# Mutating an antibody Fv against a glutaredoxin domain-containing protein

Target, a glutaredoxin domain-containing protein from *Phaeovulum* sp.: MATTKIDIYTRPGCGYCVAAKRLLVQHNLPFKEYDLSIPEHADALHQRAPQARTVPQIFVGALHIGGFDNLNQKLSGRQDKPQ

Starting Fv, numbered sequentially along each chain: VH: QVQLPESGPRLVKPSETLSLTCSVSGESISGGEYFWTWIRQHPGKGLEWIGNILDKSLTSYSPSLKTRLTISIDTSKNQFYLRLNSATAADTAVYYCAREAFISDIDGGYGFILDVWGQGTTVTVSS VL: DIVMTQSPLSLPVTPGEPASISCRSSQSLLTSYGNNLLDWYLQKPGQSPQLLIYLASNRFSGVPDRFSGSGSGTYFTLKISRVEAEDVGVYYCMQTRQLPYTFGQGTKVEIK

Folding the sequences together gives this model.
């Protein structure tokens, strides 16, 4: 079974980045984290979402989900979501 | 060093609101990576997670308490708060504040720990 | 809610002897990363709880190596290889796999 790839772009000291990772971990959704302090990761984000100005930014495959609020809204329909 | 002293009235009458303050020292409560947490411990029973807060827009509450519960934060005072309305004798407990940290294992694991705890404050709900 | 069940609830020990505490969860605590969201805390008499073990088997900073944790899925064990007088108190397991976070009932360890 193919595993859906989740990418999250983050910065150190970002509370909503931690909140997003918490949602993913507790929903049992594996992800790869890309720290934007690394220039290659910042370049990659710019190519994937040129208009994104905030962190976190989350992708499911090629689909840009958006930030924490978008992820949280997407997951609110899952039966195992946090309270 | 980070410290989390709790404060508030030791005695609360039934039907009144239980209100506690956690004062964070040694780091700023704003802009950080931590969830600020309330835990309580009932007489002769174990520990109960009450809820936590990242900022004014993101809180989580225990389902058993959420209809009576508000957790709030004041970054200018470096404090977060517990309000529990309509107190009953069942709310008698030692109340702790704690810091929830997201931790990465060297082996690639992720977890959540309560790495700093306050000293606890006893609240009695009695007529 | 995930129910956490500890055994035994009371554990009298002789100093210098080993001690073992078990914790069982009503649901698996294992994540897709292969780690278990299970932590152990000790509350010494008159003190707040303090973290001992995180992610089932990792000792927190400053915790003596006589403490070890093991287990996976729904069954976990905390072991003290040689109990010392300072190890008395109540031991709690806690799951962080899902909200609300829940604790076991506690295991009181005391010198007999």
């Amino acid at each position: 079974m193919a595993t859906t790839k989740i990418d999250i772009y983050t910065r150190p000291g970002c509370g909503y980045c931690v909140a997003a990772k918490r949602l993913l971990v507790q929903h049992n959704l594996p992800f790869k984290e890309y720290d934007l302090s690394i220039p290659e990761h910042a370049d990659a984000l710019h190519q994937r979402a040129p208009q994104a100005r905030t962190v976190p930014q989350i992708f499911v495959g090629a689909l840009h989900i958006g930030g924490f609020d978008n992820l949280n809204q997407k997951l609110s329909g899952r039966q195992d979501k946090p309270q | 060093q980070v410290q989390l002293p709790e404060s508030g009235p030791r005695l609360v009458k039934p039907s009144e609101t239980l209100s506690l303050t956690c004062s964070v020292s040694g780091e700023s409560i704003s802009g950080g990576e931590y969830f600020w947490t309330w835990i309580r411990q009932h007489p002769g029973k174990g520990l109960e997670w009450i809820g936590n807060i990242l900022d004014k827009s993101l809180t989580s509450y225990s389902p058993s308490l959420k209809t009576r519960l508000t957790i709030s934060i004041d970054t200018s005072k470096n404090q977060f708060y517990l309000r529990l309305n309509s107190a009953t004798a069942a709310d008698t407990a030692v109340y702790y504040c704690a810091r929830e940290a997201f931790i990465s294992d060297i082996d690639g694991g992720y977890g959540f720990i309560l790495d700093v705890w306050g000293q606890g404050t006893t609240v009695t709900v009695s007529s | 809610d995930i129910v956490m069940t500890q055994s035994p609830l009371s554990l009298p020990v002789t100093p210098g002897e080993p001690a073992s505490i078990s914790c069982r969860s009503s649901q698996s605590l294992l994540t897709s990363y292969g780690n278990n969201l299970l932590d152990w805390y000790l509350q010494k008499p008159g003190q707040s709880p303090q973290l001992l073990i995180y992610l089932a088997s990792n000792r927190f900073s400053g915790v003596p190596d006589r403490f070890s944790g093991s287990g996976s899925g729904t069954y976990f064990t905390l072991k003290i290889s040689r109990v010392e007088a300072e190890d008395v108190g109540v031991y709690y397991c806690m799951q962080t796999r899902q909200l609300p976070y829940t604790f076991g009932q506690g295991t009181k360890v005391e010198i007999k």

All structures and binding effects described here were predicted by computation, and none was measured.

## 1. VH E33H, VH L54D and VL Y101S

Together, VH E33H, VH L54D and VL Y101S pushed predicted binding sharply below that of the starting design. VH Glu33 (CDR-H1) had hydrogen-bonded to the backbone of target Gly13, VH Leu54 (CDR-H2) had rested against target Gly15 and Tyr16, and VL Tyr101 (CDR-L3) had hydrogen-bonded to target Gln26. The variant could not be placed reliably, so its contacts were unknown and no single mutation could be blamed.

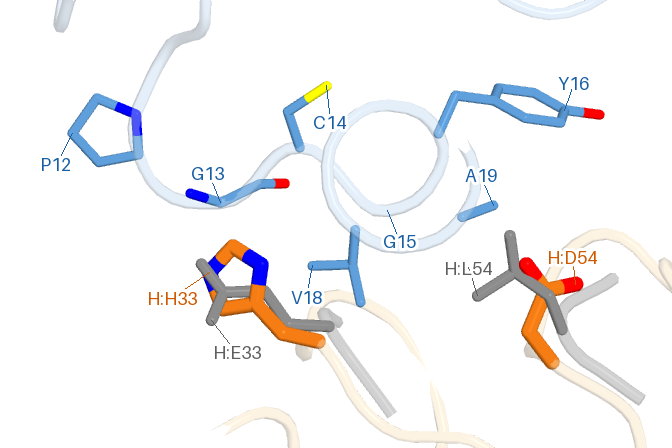
VH E33H and L54D near target Gly13, Gly15 and Tyr16, with old side chains gray, new ones orange and target residues blue. In every panel, a dashed line is a polar contact in that particular model; the discussion ignores those that don't recur across predictions.

## 2. VH L54V, S60E and F112Y

It seemed that VH L54V, S60E and F112Y left modelled affinity far lower. VH Phe112 (CDR-H3) had lain against target Arg22, Val25 and Gln26, while VH Ser60 only grazed Arg22. Valine may have been too short to replace VH Leu54, or the tyrosine hydroxyl poorly accommodated, but no dependable complex emerged to test either idea.

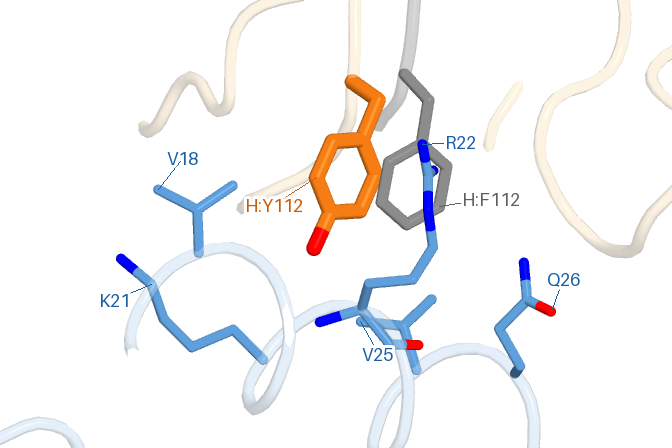
VH F112Y with target Arg22, Val25 and Gln26.

## 3. VL Y33L

Judged against the best design so far, the VL Y33L variant's predicted hold was neither firmer nor looser. The CDR-L1 tyrosine had covered target Pro30 and Phe31 and hydrogen-bonded to the Phe31 backbone. Leucine kept only the Pro30 contact, while VL Ser32 left Pro30 and gained a hydrogen bond to the target Asn28 backbone. The tyrosine's hydrogen bond thus appeared dispensable, but the mutation was not kept.

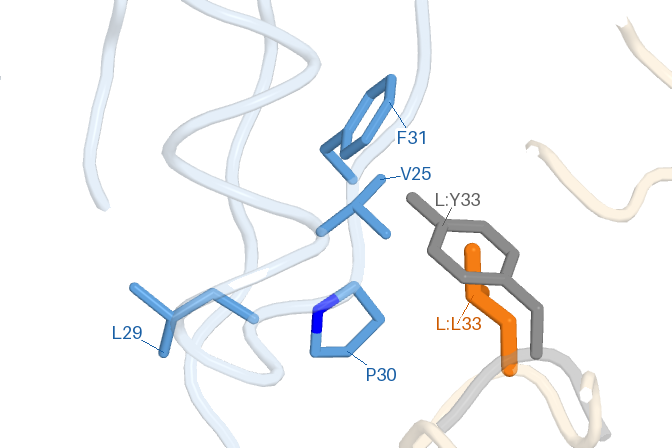
VL Y33L with target Pro30 and Phe31.

## 4. VH L54K

When VH L54K was applied, predicted binding fell steeply. No trustworthy model of the complex resulted, but this time the loss belonged to one position. Target Gly15, lacking a side chain, and the ring of Tyr16 plausibly offered a close nonpolar seat that suited leucine better than a long, charged lysine.

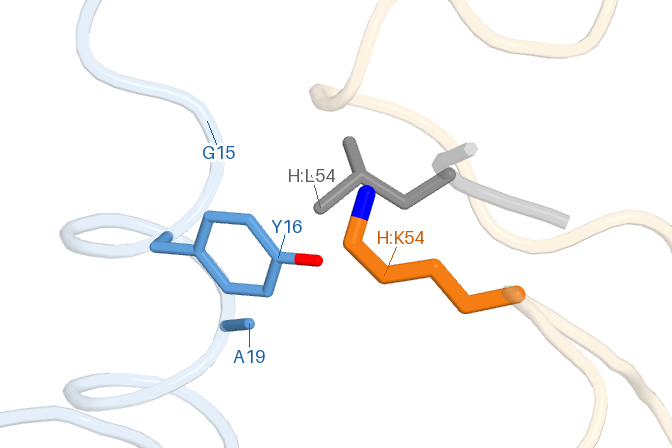
VH L54K with target Gly15 and Tyr16.

## 5. VH G32S and VL Y33F

With VH G32S and VL Y33F applied, predicted binding was enhanced, and this variant became the best design so far. VH Ser32 brushed target Gly13 and Gly15, where glycine had brushed only Gly15. VL Phe33 gave up the backbone hydrogen bond but retained target Pro30 and Phe31 and also reached Val25. A plain aromatic ring may have suited this hydrophobic patch, although neither mutation was tested alone.

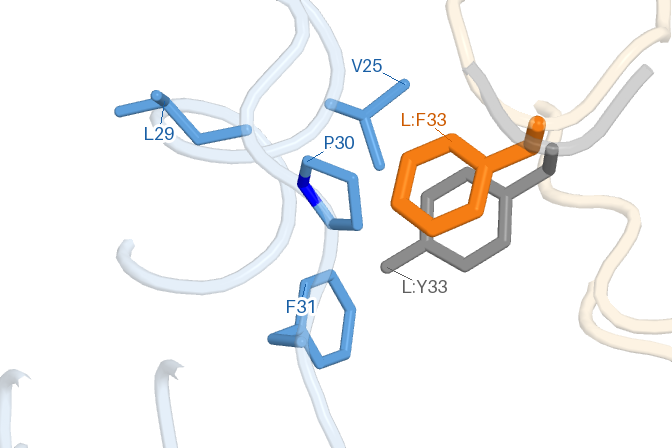
VL Y33F with target Val25, Pro30 and Phe31.

## 6. VH E33D, VH F102V and VL L99R

The combination of VH E33D, VH F102V and VL L99R drove computed binding far downward. VH Asp33 still touched target Gly13 but lost the hydrogen bond, perhaps for lack of reach. In CDR-H3, Val102 kept phenylalanine's contact with target Val18 but not with Lys21. VL Arg99, replacing a leucine without steady contacts, hydrogen-bonded to target Gln26 and paired with Asp80, yet brought positive charge near Arg22. That repulsion and the lost contacts, including VH Phe112 with Gln26, may have outweighed the gains.

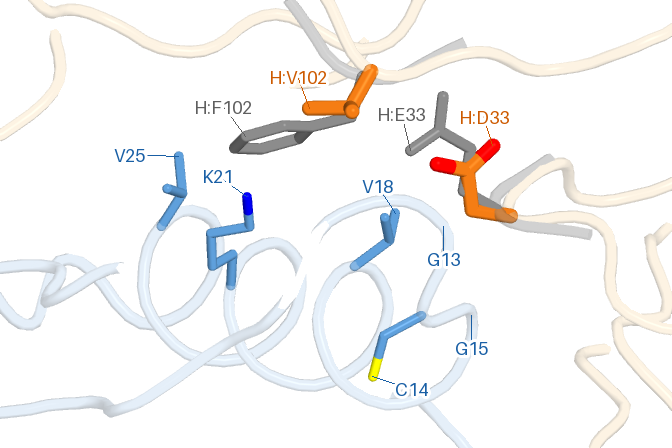
VH E33D and F102V with target Gly13, Val18 and Lys21.

## 7. VH L54Q and VL F33Y

VH L54Q and the reversion VL F33Y appeared to leave predicted affinity much lower. VH Gln54 hydrogen-bonded to the target Gly15 backbone but lost Tyr16, as did neighbouring VH Asp55. VL Tyr33 touched only Pro30, giving up Val25 and Phe31. New hydrogen bonds from VH Tyr110 and VL Ser32 did not compensate. Because the starting design had tolerated VL Tyr33, disruption around target Tyr16 was the likelier main cause.

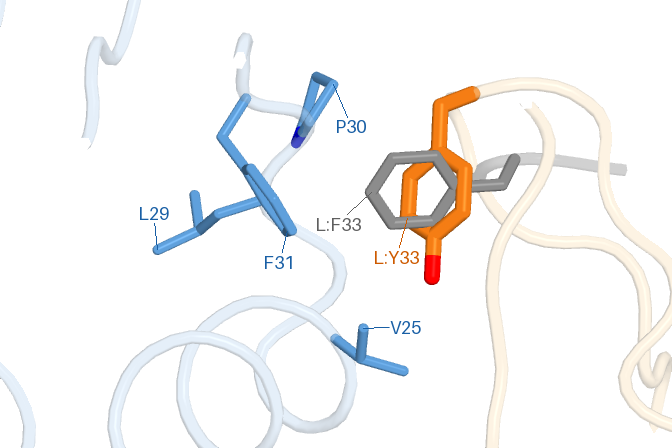
VL F33Y with target Val25, Pro30 and Phe31.

## 8. VH E100D and VL L99V

Compared with the best design so far, the variant carrying VH E100D and VL L99V had much the same modelled grip. Aspartate preserved the salt bridge from CDR-H3 to target Arg22, which VH Phe102 now also touched, and VL Val99 had no more lasting contact than leucine. Charge seemed to matter more than length at VH position 100. Neither mutation was retained.

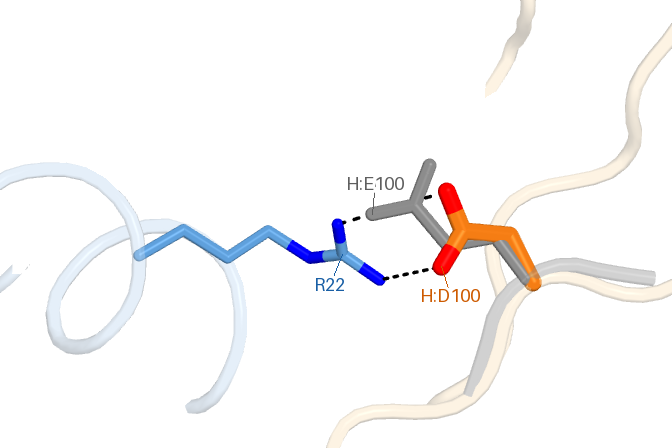
VH E100D with target Arg22.

## 9. VH D55S and S60G

When VH D55S and S60G were introduced, expected binding stayed flat. Like aspartate, VH Ser55 lay against target Tyr16 and hydrogen-bonded to it, while VH position 60 had no persistent partner before or after. A small hydrogen-bonding side chain, charged or not, apparently sufficed beside Tyr16. The best design so far was unchanged.

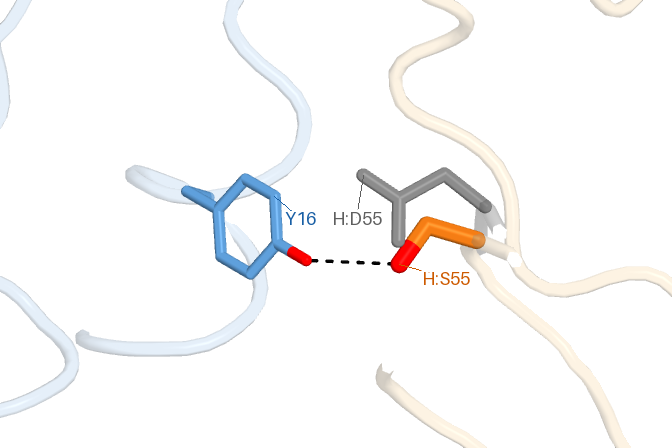
VH D55S with target Tyr16.

## 10. VH F102D, VH S104R and VL L99S

With VH F102D, VH S104R and VL L99S in place, predicted binding improved, and all three were carried forward. VH Asp102 stayed against target Val18 and formed a salt bridge with Lys21. VH Arg104, replacing a serine with no stable partner, formed another with target Glu33, although it also approached the like-charged Lys21. VL position 99 remained out of steady contact.

Nearby, VH Tyr110 exchanged target Phe31 for Lys21, VH Phe112 lost Val25 and Gln26, and VL Arg97 gained a hydrogen bond to the Val25 backbone. The new charge pairs offered a plausible explanation for the gain, but their contributions were not separated.

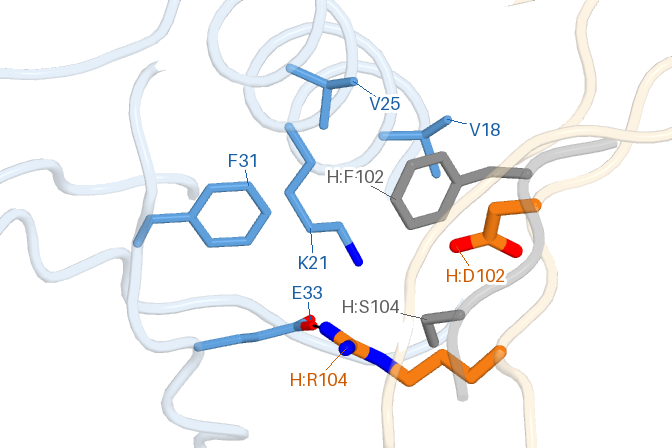
VH F102D and S104R with target Val18, Lys21 and Glu33.

## 11. VH F112S

On its own, VH F112S moved predicted binding downward. The phenylalanine ring had rested against target Arg22, which serine scarcely reached, and a contact gained between VL Phe33 and target Val25 did not make up the difference. Arginine's long chain and flat guanidinium group pair well with aromatic rings, so the lost surface probably explained the decline.

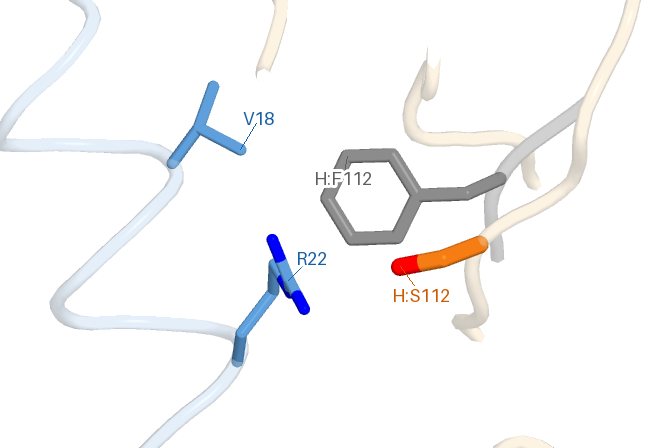
VH F112S with target Val18 and Arg22.

## 12. VH D102L

VH D102L seemed to leave computed affinity higher, and the variant became the best design so far. Leucine kept the contact with target Val18 while giving up the salt bridge to Lys21. VH Arg104 no longer crowded Lys21, VH Tyr110 regained target Phe31 and hydrogen-bonded to target Glu33, and VH Phe112 recovered Val25. VL Arg97 lost its bond to the Val25 backbone.

A nonpolar neighbour for Val18 and a better-seated CDR-H3 were apparently worth more than the salt bridge. This also suggested that VH Asp102 had not driven the gain in trial 10.

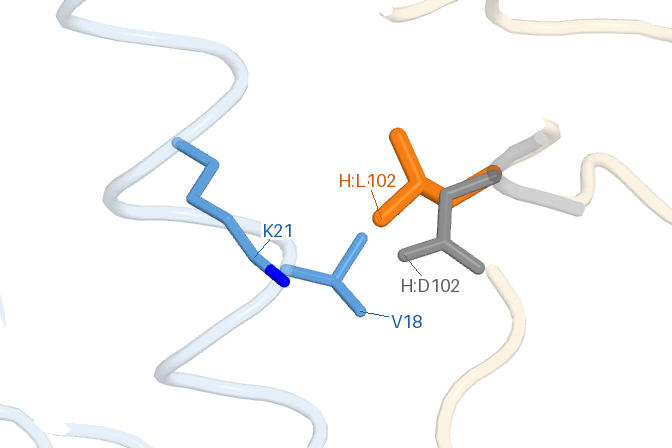
VH D102L with target Val18 and Lys21.

## 13. VH L58I and VL Y101R

Against the best design so far, the variant with VH L58I and VL Y101R had a looser predicted hold. VH Ile58 (CDR-H2) kept leucine's contacts with target Tyr16 and Phe68, whereas VL Arg101 lost the hydrogen bond to Gln26 and placed positive charge near Arg22. VH Ser57 and Ser60 gained hydrogen bonds, but VH Leu54 slipped off Tyr16, and VH Tyr110 and VL Thr31 off Val25. The arginine was the more obvious suspect, although isoleucine could have disturbed CDR-H2.

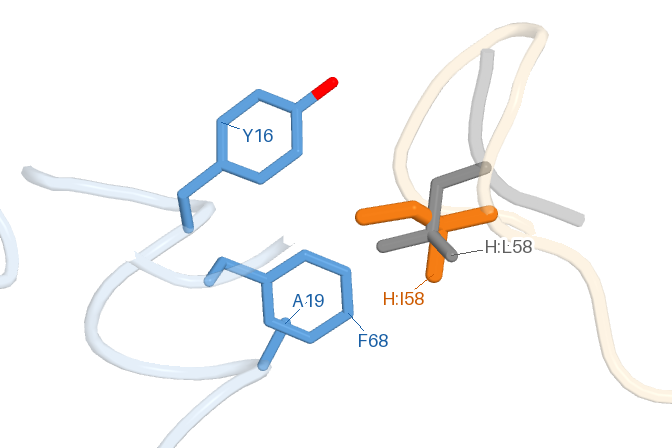
VH L58I with target Tyr16 and Phe68.

## 14. VH F35R and N52W

When VH F35R and N52W were applied, predicted binding dropped heavily and the Fv adopted a different pose. VH Phe35 (CDR-H1) had lain against target Ala19 and Arg22, and VH Asn52 had just skimmed Arg22. In the new arrangement, VH Arg35 hydrogen-bonded to target Asn28 and VH Trp52 met Val25. Added charge and bulk beside Arg22 may have made the original fit untenable.

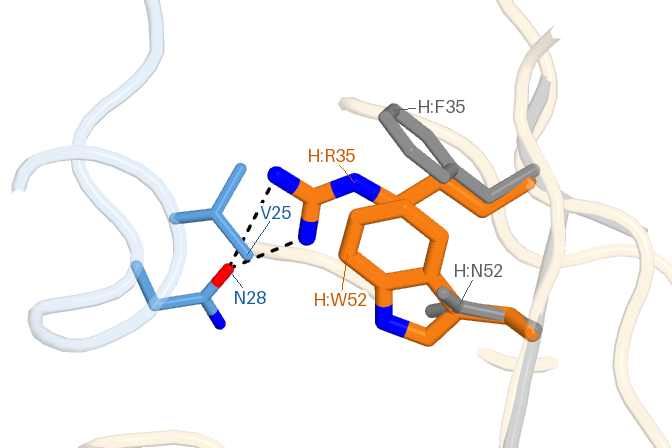
VH F35R and N52W with target Val25 and Asn28, the old binder laid onto the new pose.

## 15. VH G31R, L54I and L58E

With VH G31R, L54I and L58E applied, expected binding was greatly reduced. The variant had no credible placement, leaving the cause uncertain. Arginine replaced a glycine at the fringe of target Gly13, and glutamate replaced the leucine facing Tyr16 and Phe68, a nonpolar site probably ill suited to charge. Isoleucine, which branches nearer the backbone, may also have been an imperfect substitute for VH Leu54.

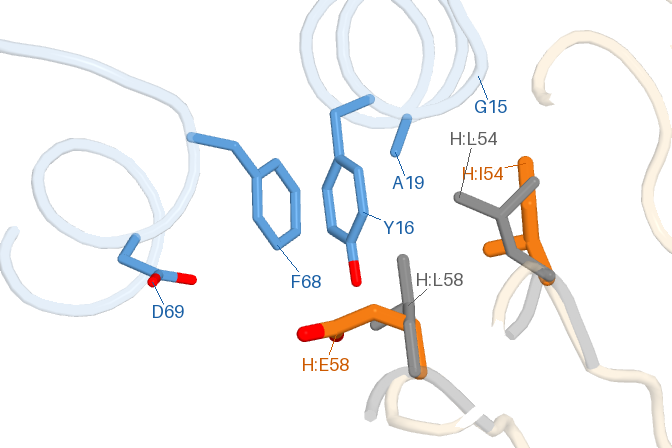
VH L58E and L54I with target Gly15, Tyr16, Phe68 and Asp69, the variant laid onto the earlier design's pose.

## 16. VH F35Q

By itself, VH F35Q sent predicted binding steeply downward. Glutamine made only glancing contact with target Ala19 and Arg22, both of which phenylalanine had covered. As in trial 14, a flexible polar side chain did not replace the ring, suggesting that this stretch of helix favored a broad nonpolar surface.

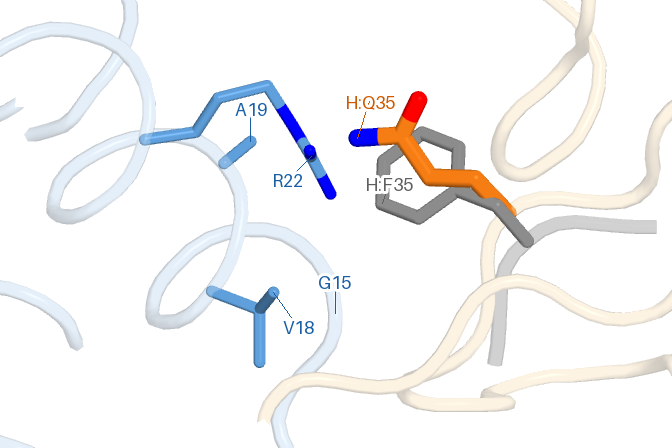
VH F35Q with target Ala19 and Arg22.

## The final design and what the target favored

The best design overall came from trial 12 and differed from the start by VH G32S, F102L and S104R and VL Y33F and L99S. It was predicted to bind far better than the starting Fv, with moderate confidence in the modelled interface.

Final sequence: VH: QVQLPESGPRLVKPSETLSLTCSVSGESISGSEYFWTWIRQHPGKGLEWIGNILDKSLTSYSPSLKTRLTISIDTSKNQFYLRLNSATAADTAVYYCAREALIRDIDGGYGFILDVWGQGTTVTVSS VL: DIVMTQSPLSLPVTPGEPASISCRSSQSLLTSFGNNLLDWYLQKPGQSPQLLIYLASNRFSGVPDRFSGSGSGTYFTLKISRVEAEDVGVYYCMQTRQSPYTFGQGTKVEIK

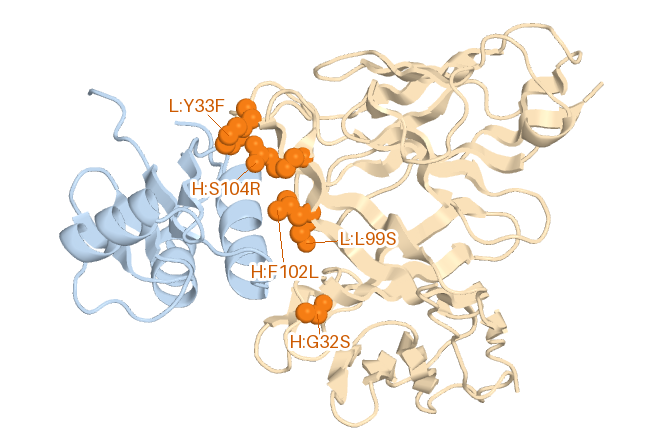
The final complex, with the target pale blue, the binder pale orange and side chains that differ from the start as orange spheres.

The predictions favored nonpolar cover along the target helix running from Gly15 to Gln26. Single mutations supported VH Leu54 against Gly15 and Tyr16, VH Phe35 against Ala19 and Arg22, VH Phe112 against Arg22, and leucine over aspartate at VH position 102 against Val18. With less direct evidence, they also favored an aliphatic residue at VH position 58 against target Tyr16 and Phe68, and aromatic VH Tyr110 and VL Phe33 against Val25 and Phe31.

The preferred polar contacts were an acid at VH position 100 for target Arg22, VH Arg104 for target Glu33, and a small hydrogen-bonding residue at VH position 55 for Tyr16. The best design also kept hydrogen bonds from VH Glu33 to target Gly13, from VL Ser32 to Asn28, and from VL Thr96, Arg97 and Tyr101 to Gln26.

The predictions argued against adding positive charge near target Arg22, exchanging VH Phe35 or Phe112 for polar residues, and replacing VH Leu54. Every variant altered at that leucine fared far worse, although only lysine was tested alone.